# An antibody Fv against a Bacillus YolD-like protein

The surface we are looking at combines one face of a helix with a neighboring patch of strands and loops, mixing hydrophobic side chains with charged ones. It belongs to a YolD-like family protein from Bacillus, and our binder is an antibody Fv.

The target, possibly one domain of the protein: MKFILPEHNEALRQLHLAKKIERLVLSPEQLEEFEYTIATAMSEDLALNFDLFDNRFVREITGKVGYVDHLRKEFKVKDDRGDTNFIRFADILNVKTP

The starting Fv: VH: QVQLKQSDAELVKPGASVKISCKASGYPSNIYPSHWVKQKPEQGLDWIGYIDPENGEIKYNEKFKDKVTLTADKSSSTASMHLNSLTSEDSAVYFCKRDGVFSIYWGQGTTLTVSS VL: DILMTQSHKFMSTSVGDRVSITCKASQDVGKELAWYQQKPGRSPKVLIYSGFIRSTGVPDRFTGSGSGTDFTLTISNVQSEDLTDYFCQQSYHYPQTFGVGTKLELK

This is the structural model for those sequences.
């Protein structure tokens, strides 16, 4: 459905942002592809680019997964600055090679 | 697609030992723990334990700690479960499963029959 | 050990109905709960994991809800192939534990 809104840029921008966030709900098939990408990169010692949900915003991290904590449901990722990041499985919106 | 292929059904005598294997294929899934589950006919499922092939970490259900030994071979993507001192109470279907980040995969099951 | 209770061992329904199967954990398990369907002689088929995430290939008539201790699997527009066994599993505490199952059968 296409809304025909007046030329109110802020109201239209807010509607598009809300729809964008809602459209980041991933299909099971997309999640399986992410899992394949992560498993392959870990196996080949390759870096990954992650898009993460962070309180209504997308945060980006690039780095190598060094450890999977299956109890905490998170990855330990060392980014390209050498900092350790913990990425919760539930926060992952996209995964790709850099 | 990911597939977990378990070893064939076993018919064994009481007191024997058996090894049930589970090989993953379809993508490199050797980084995730292999879990084992027991199901007796018309009964519920019991979680046996897991083994993490990356660091060798093992956790057993206390109920099975003296019955079961878990091993994994990262290079072949194969997890194995050794059952010792078999009795008729060990007759069941045994499943392996792998819990990924966004997925859960089950093997086809291995039927163990301990004849008395 | 965490006891997973499915209050009904059997539930009767008709094709086209909506049915809800419940699972109660004896302790808080967060959202670490999966729902399985199992047909006789077959491996469990995962329907829902992490409490609400539908597995690949599972029809959208299956939905999971709840968190903490109270979880529900809802089947809308029940089909004849849905008349089988369903059980839950928590993966938050060790040992991981399963519900004993609910058999969905024709009224």
């Amino acid at each position: 459905m296409k809304f025909i809104l007046p030329e109110h840029n802020e109201a239209l921008r807010q509607l598009h942002l809300a729809k964008k966030i809602e459209r980041l709900v991933l299909s099971p098939e997309q999640l399986e592809e992410f899992e394949y990408t992560i498993a392959t990169a870990m196996s080949e010692d390759l870096a990954l680019n992650f898009d993460l949900f962070d309180n209504r915003f997308v945060r980006e991290i690039t780095g190598k997964v060094g450890y999977v904590d299956h109890l905490r449901k998170e990855f330990k990722v060392k980014d390209d600055r050498g900092d350790t990041n913990f990425i919760r499985f539930a926060d992952i919106l996209n995964v790709k090679t850099p | 697609q990911v597939q977990l292929k378990q070893s064939d059904a076993e018919l064994v005598k009481p007191g024997a030992s058996v090894k049930i294997s589970c090989k993953a294929s379809g993508y490199p899934s050797n980084i995730y723990p292999s879990h084992w589950v027991k199901q007796k006919p018309e009964q519920g499922l019991d979680w046996i334990g897991y083994i993490d092939p990356e660091n060798g970490e093992i956790k057993y259900n206390e109920k099975f700690k003296d019955k079961v030994t878990l091993t994994a071979d990262k290079s072949s993507s194969t997890a194995s479960m050794h059952l010792n001192s078999l009795t008729s109470e060990d007759s069941a279907v045994y499943f392996c499963k792998r819990d990924g980040v966004f997925s859960i995969y089950w093997g086809q099951g291995t039927t163990l029959t301990v004849s008395s | 050990d965490i006891l997973m209770t499915q209050s009904h061992k059997f539930m009767s329904t008709s094709v086209g109905d909506r049915v809800s199967i419940t699972c109660k954990a004896s302790q808080d398990v967060g959202k670490e709960l999966a729902w399985y369907q199992q047909k006789p002689g077959r491996s469990p088929k995962v329907l829902i994991y992490s409490g609400f995430i539908r597995s690949t290939g599972v029809p959208d008539r299956f939905t999971g809800s709840g968190s903490g201790t109270d979880f529900t699997l809802t089947i809308s527009n029940v089909q004849s192939e849905d008349l089988t066994d369903y059980f839950c599993q928590q993966s938050y505490h060790y040992p991981q534990t399963f519900g004993v199952g609910t058999k969905l059968e024709l009224k």

The structures and binding effects we discuss are computed predictions, presumably reasonable but not measured. Antibody residues carry HC or LC, for heavy or light chain, and are numbered sequentially along each. Residues without a chain label are the target's.

At the start, CDR-H3 lies between Glu35 and a hydrophobic group formed by Leu31, Phe34, Phe75, Phe89 and Ile92. CDR-H1 follows the helix toward Ser43, while the light chain reaches Glu32, Leu71 and Lys73. Each design is built on the current lead and compared with it, beginning with this Fv.

## HC Pro28Ile/Val101Ile/Phe102Tyr

HC Pro28 rests on Ser43, HC Val101 on Glu35, Phe75 and Phe89, and HC Phe102 on Leu31, Phe34, Glu35 and Ile92. With all three replaced, predicted affinity hardly moves, and we keep the starting Fv.

HC Ile101 adds Ile38, and HC Tyr102 gives up Ile92 while packing on Phe89 and hydrogen bonding to its backbone. HC Ile28 makes no lasting contact, and LC Glu32 loses its salt bridge to Lys73. Gains and losses may cancel.

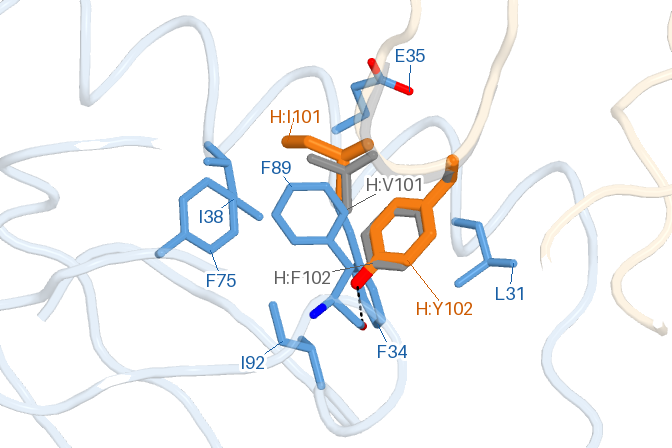
HC Val101Ile and Phe102Tyr near Leu31, Glu35, Ile38 and Phe89, with old side chains gray, new ones orange and target residues blue. In every panel, a dashed line is a polar contact in that particular model; the description keeps to bonds found in a majority of the models.

## HC Val101Glu

Besides packing on Phe75 and Phe89, HC Val101 hydrogen bonds to Glu35 through its backbone. With glutamate here, predicted affinity falls sharply, and the mutation is dropped.

The complex cannot be placed reliably, so we have no new contacts to read. A carboxylate would probably be costly to bury against aromatic rings, especially beside the negative charge of Glu35.

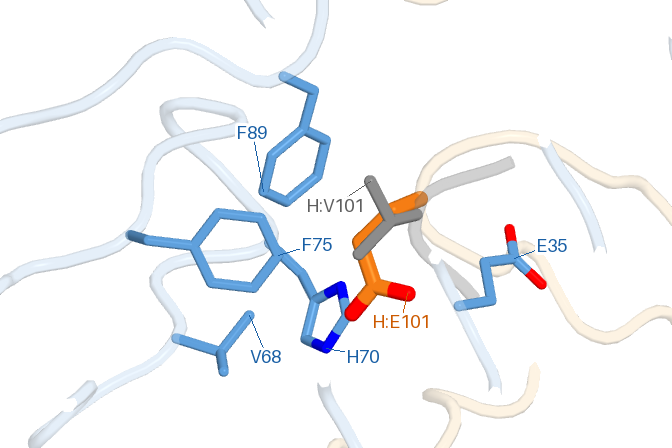
HC Val101Glu with Glu35, His70, Phe75 and Phe89.

## HC Asp52Phe

In CDR-H2, HC Asp52 only grazes His70. Phenylalanine leaves predicted affinity about where it was, and the lead stands. The ring does pack on His70, but apparently offers no net advantage over the aspartate.

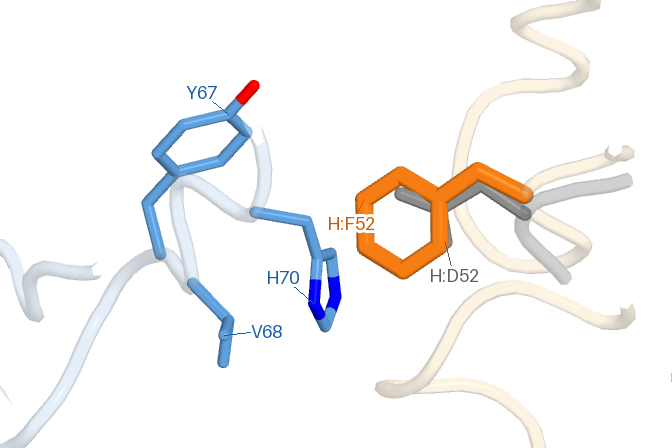
HC Asp52Phe near Tyr67, Val68 and His70.

## HC Val101Ile

Now isoleucine alone replaces the valine that sits against Glu35, Phe75 and Phe89. Predicted affinity rises, and this becomes the current lead.

The backbone hydrogen bond survives, and the side chain keeps both phenylalanines while reaching Ile38. One extra carbon likely fills the hydrophobic space better, even though the LC Glu32 salt bridge to Lys73 disappears. This suggests that the two accompanying mutations in our first design, taken together, offset the benefit.

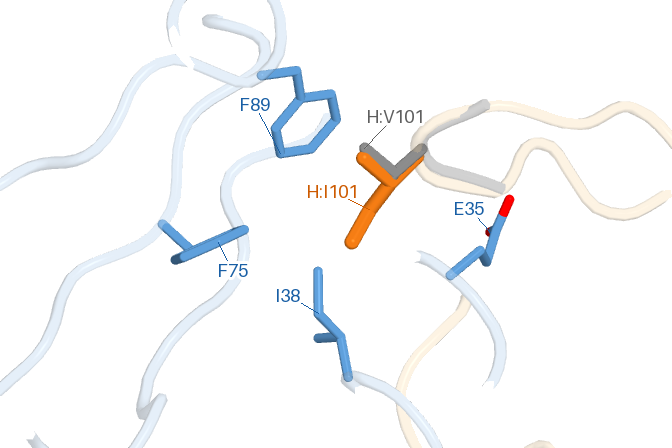
HC Val101Ile among Glu35, Ile38, Phe75 and Phe89.

## HC Gly100Leu

Next door, HC Gly100 has only marginal contact with Glu35 and Phe89. Leucine is computed to be favorable, and we carry it forward.

It packs on Glu35, plausibly covering the nonpolar stem of that side chain, and replacing glycine may also steady the loop. The predicted gain comes despite HC Ser103 losing its hydrogen bond to Glu35 and LC Thr56 losing its hold on Pro28 and Glu29.

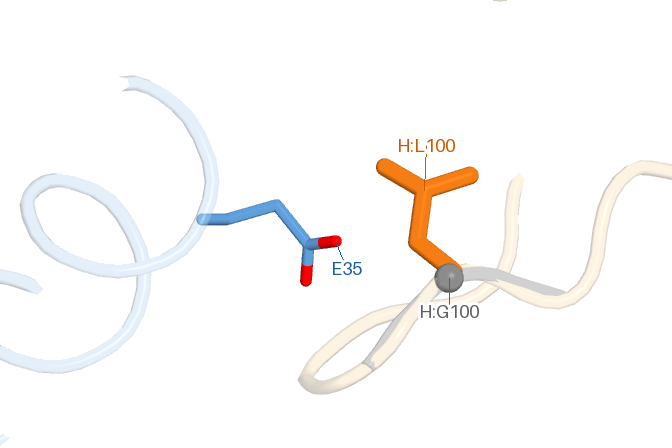
HC Gly100Leu beside Glu35.

## HC Ile101Met

In the current lead, HC Ile101 packs on Glu35, Ile38 and Phe89. Methionine is predicted to bind about equally well, so isoleucine stays.

The longer side chain keeps those partners and touches Phe75, while HC Phe102 shifts from Ile92 to Phe89. The site seems to accept either hydrophobic shape.

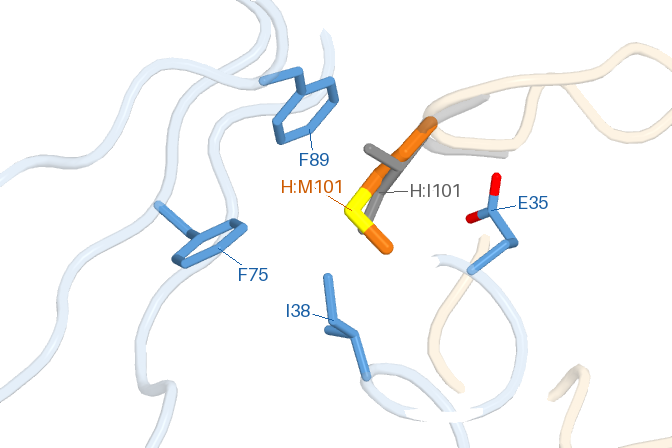
HC Ile101Met with Glu35, Ile38, Phe75 and Phe89.

## LC Glu32Tyr

Over on the light chain, LC Glu32 lies against Lys73. With tyrosine, predicted affinity decreases, and we retain the glutamate.

The ring still packs on Lys73, and LC Thr56 gains packing on the target's Glu32, but HC Tyr32 comes off Glu35. That loss may matter, as may removing a negative charge next to the lysine.

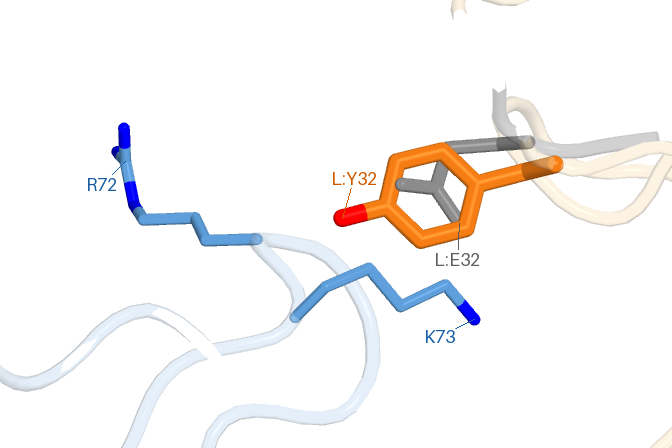
LC Glu32Tyr near Arg72 and Lys73.

## HC Asn55Gln

HC Asn55, in CDR-H2, has no consistent partner on the target. Lengthening it to glutamine is expected to enhance affinity, and this design takes the lead.

HC Gln55 packs on Tyr67 and Val68 and hydrogen bonds to the Val68 backbone. Its neighbors join in: HC Glu57 packs on and hydrogen bonds to Tyr67, and HC Asp52 hydrogen bonds to His70. The added methylene probably lets the amide reach the strand, helping the whole loop settle there.

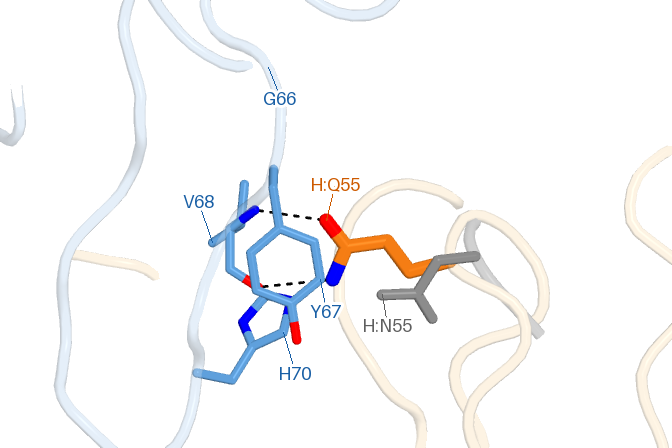
HC Asn55Gln alongside Gly66, Tyr67, Val68 and His70.

## HC Ser103Phe

By now HC Ser103 just brushes Glu35. Phenylalanine is computed to be roughly neutral, and the lead is unchanged.

The ring spreads over Leu31, Glu32 and Glu35. However, the hydrogen bonds from HC Asp52 to His70 and from LC Thr56 to Glu32 vanish, and LC Glu32 leaves Lys73. These losses may balance the new packing.

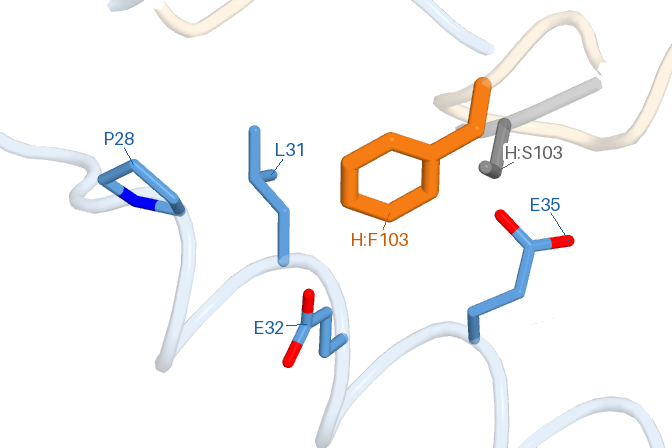
HC Ser103Phe with Pro28, Leu31, Glu32 and Glu35.

## LC Tyr92Asn

LC Tyr92 skims Leu71 and Arg72. Asparagine makes no clear difference to predicted affinity and is not kept. Only a faint contact with Leu71 remains, suggesting that the ring contributes little here.

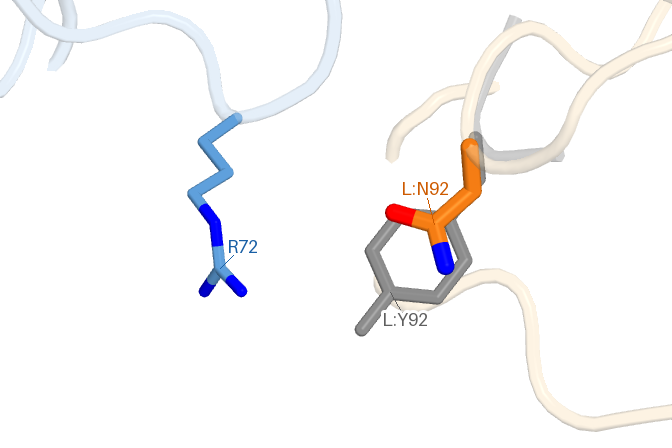
LC Tyr92Asn near Arg72.

## HC Ile31Val/Ser103Phe and LC Gln96Leu

HC Ile31 packs on Ala39 and Met42, HC Ser103 is at the fringe of Glu35, and LC Gln96 has no regular target contact. The combination is predicted to bind better, so all three mutations enter the current lead.

HC Val31 keeps its helix partners and adds Ser43, HC Phe103 covers Leu31, Glu32 and Glu35, and LC Leu96 lightly touches Leu71. HC Tyr32 also gains His70, while the contacts lost with HC Ser103Phe alone are lost again. Since that mutation was neutral by itself, one or both companions probably matter, perhaps through a closer fit, but we cannot credit either individually.

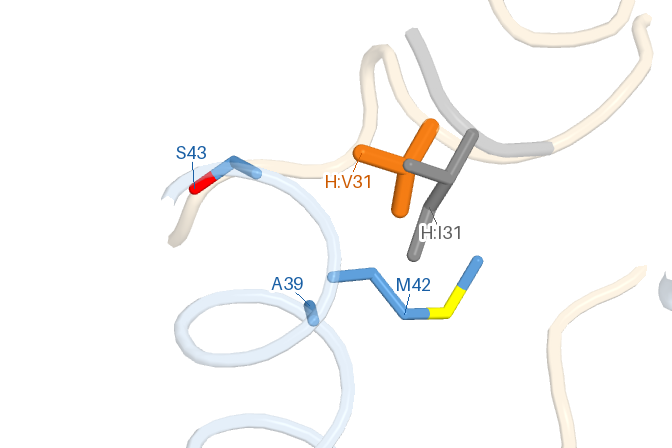
HC Ile31Val against Ala39, Met42 and Ser43.

## HC Leu100Lys

HC Leu100 packs on Glu35, and we now put a positive charge in its place. The mutation is expected to reduce affinity, so leucine remains.

Lysine also packs on Glu35, but no salt bridge appears. It likely pays for shedding water without gaining a charge pair. An acidic neighbor alone does not make a basic residue a good choice.

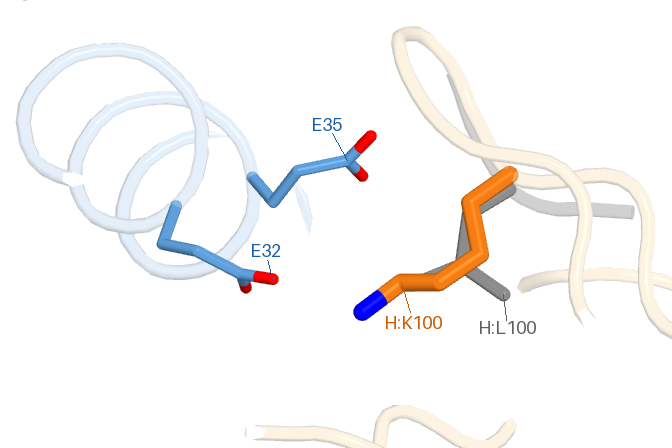
HC Leu100Lys near the target's Glu32 and Glu35.

## LC Glu32Tyr

In the current lead, LC Glu32 has left Lys73 and only grazes Leu71 and Arg72. Tyrosine leaves predicted affinity essentially level this time, and is not adopted.

The ring packs on Arg72. The earlier penalty may have depended on the glutamate lying against Lys73, a reminder that the same mutation can behave differently as its surroundings change.

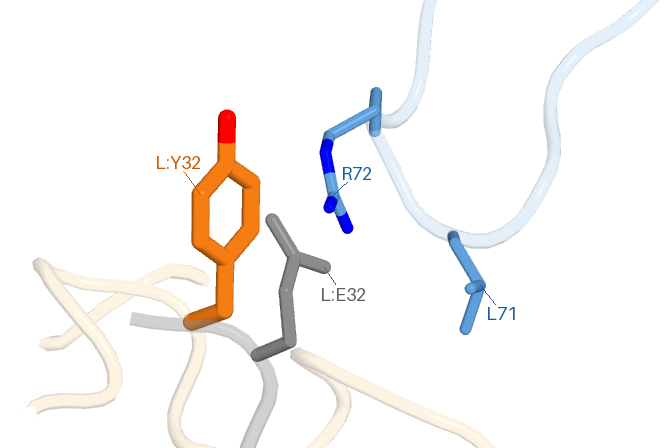
LC Glu32Tyr with Leu71 and Arg72.

## HC Pro53Val

HC Pro53 makes no sustained contact with the target. Valine is computed to have little effect, and proline stays. The new residue finds no partner either, which probably explains the indifference.

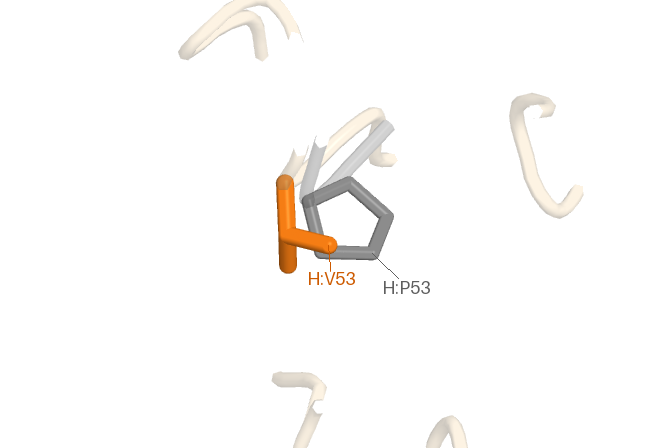
HC Pro53Val, with no target residue close enough to draw.

## LC Lys31Ile

LC Lys31 likewise lacks a stable partner. Predicted affinity holds steady with isoleucine, and we keep the lead. The hydrophobic side chain makes no lasting contact, so it presumably has nothing to bury against.

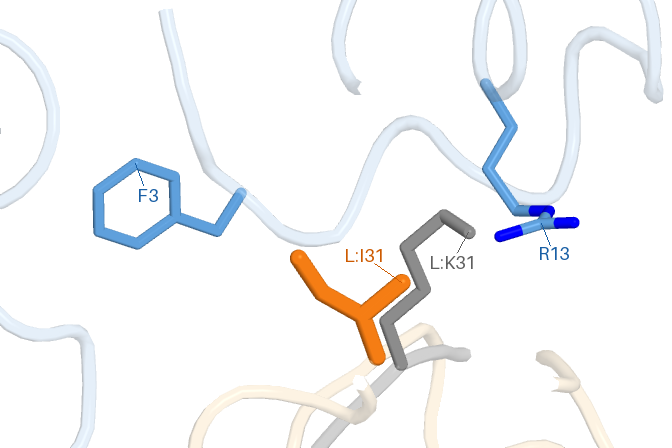
LC Lys31Ile with Phe3 and Arg13, the old binder laid onto the new pose.

## LC Ser91Ala

LC Ser91 is loosely in touch with Leu71, Arg72 and Lys73. The alanine design is predicted to bind much as before and is set aside. It still brushes Leu71, and the missing hydroxyl appears dispensable.

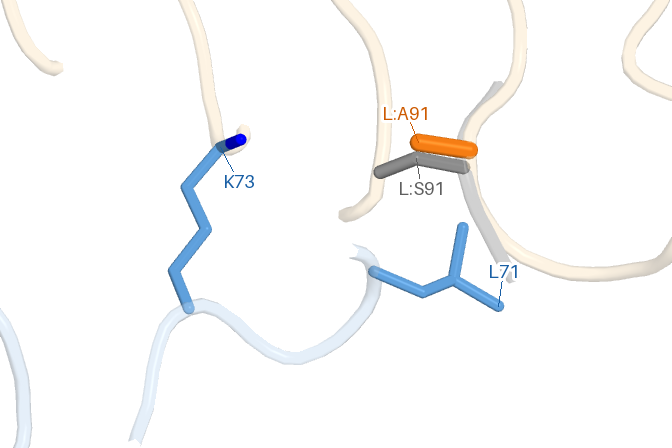
LC Ser91Ala near Leu71 and Lys73.

## LC Tyr92His

In this lead, LC Tyr92 hydrogen bonds to Arg72 through its own backbone. Histidine brings no appreciable change in predicted affinity, so tyrosine stays.

That bond goes, leaving a light touch on Leu71. As with asparagine, this position seems to contribute little.

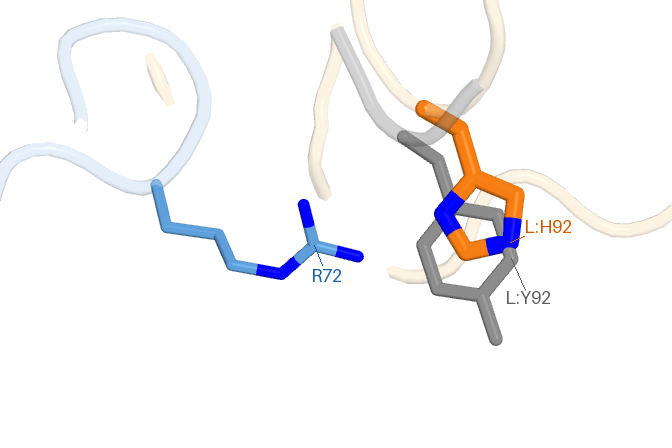
LC Tyr92His beside Arg72.

## LC Tyr49Asp

The framework residue LC Tyr49 makes a glancing contact with Lys73. Aspartate is computed to be about neutral and is not carried forward.

It forms a salt bridge with Lys73, and HC Tyr32 gains packing on Glu35. The charge pair may only repay the cost of desolvation and of losing the ring.

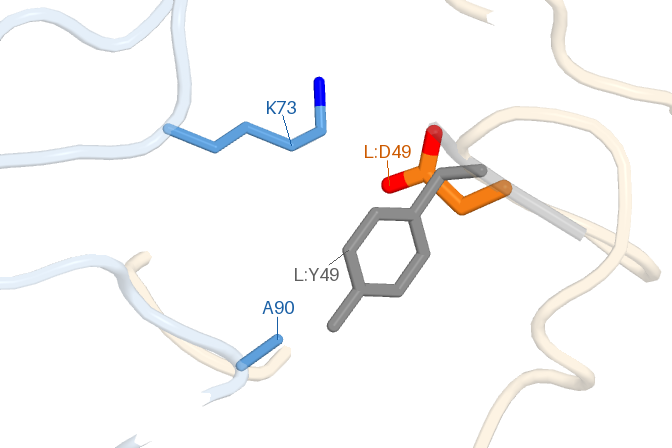
LC Tyr49Asp with Lys73 and Ala90.

## What this target wants from a binder

The best design overall carries HC Ile31Val/Asn55Gln/Gly100Leu/Val101Ile/Ser103Phe and LC Gln96Leu. It is predicted to bind far better than the starting Fv, with a confidently modelled interface.

Its sequence: VH: QVQLKQSDAELVKPGASVKISCKASGYPSNVYPSHWVKQKPEQGLDWIGYIDPEQGEIKYNEKFKDKVTLTADKSSSTASMHLNSLTSEDSAVYFCKRDLIFFIYWGQGTTLTVSS VL: DILMTQSHKFMSTSVGDRVSITCKASQDVGKELAWYQQKPGRSPKVLIYSGFIRSTGVPDRFTGSGSGTDFTLTISNVQSEDLTDYFCQQSYHYPLTFGVGTKLELK

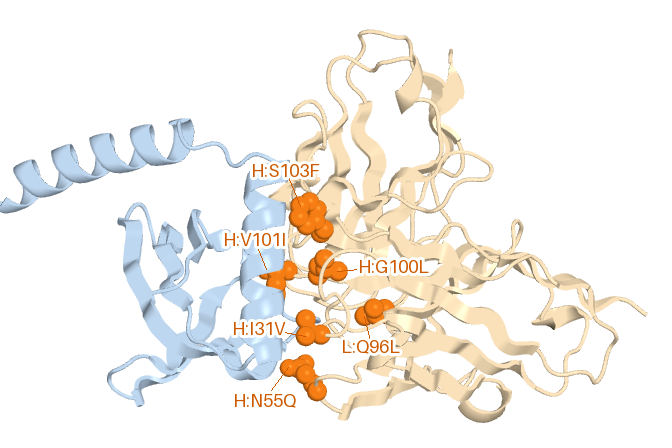
The final complex, with the target pale blue, the binder pale orange and side chains that differ from the start as orange spheres.

The predictions favor a hydrophobic CDR-H3 gathered around Glu35, with backbone hydrogen bonds to it from HC 101 and 102. Leucine suits HC 100, and isoleucine or methionine suits HC 101, against Ile38, Phe75 and Phe89. HC Phe102 covers Leu31, Phe34, Ile38 and Ile92, and HC Phe103 extends that packing, though with no predicted gain alone.

Around this core, the predictions favor glutamine at HC 55, long enough to reach the Val68 backbone, with HC Glu57 on Tyr67. CDR-H1 supplies aromatic and small hydrophobic side chains along the helix and at His70. Its valine at HC 31, like leucine at LC 96, is supported only in combination.

The light chain holds the edges at Pro28, Leu71 and Arg72, and most single mutations tried in that chain change little in the predictions. The choices to avoid, by these computed results, are tyrosine in place of LC Glu32 while it lies against Lys73, lysine at HC 100 and, above all, glutamate at HC 101.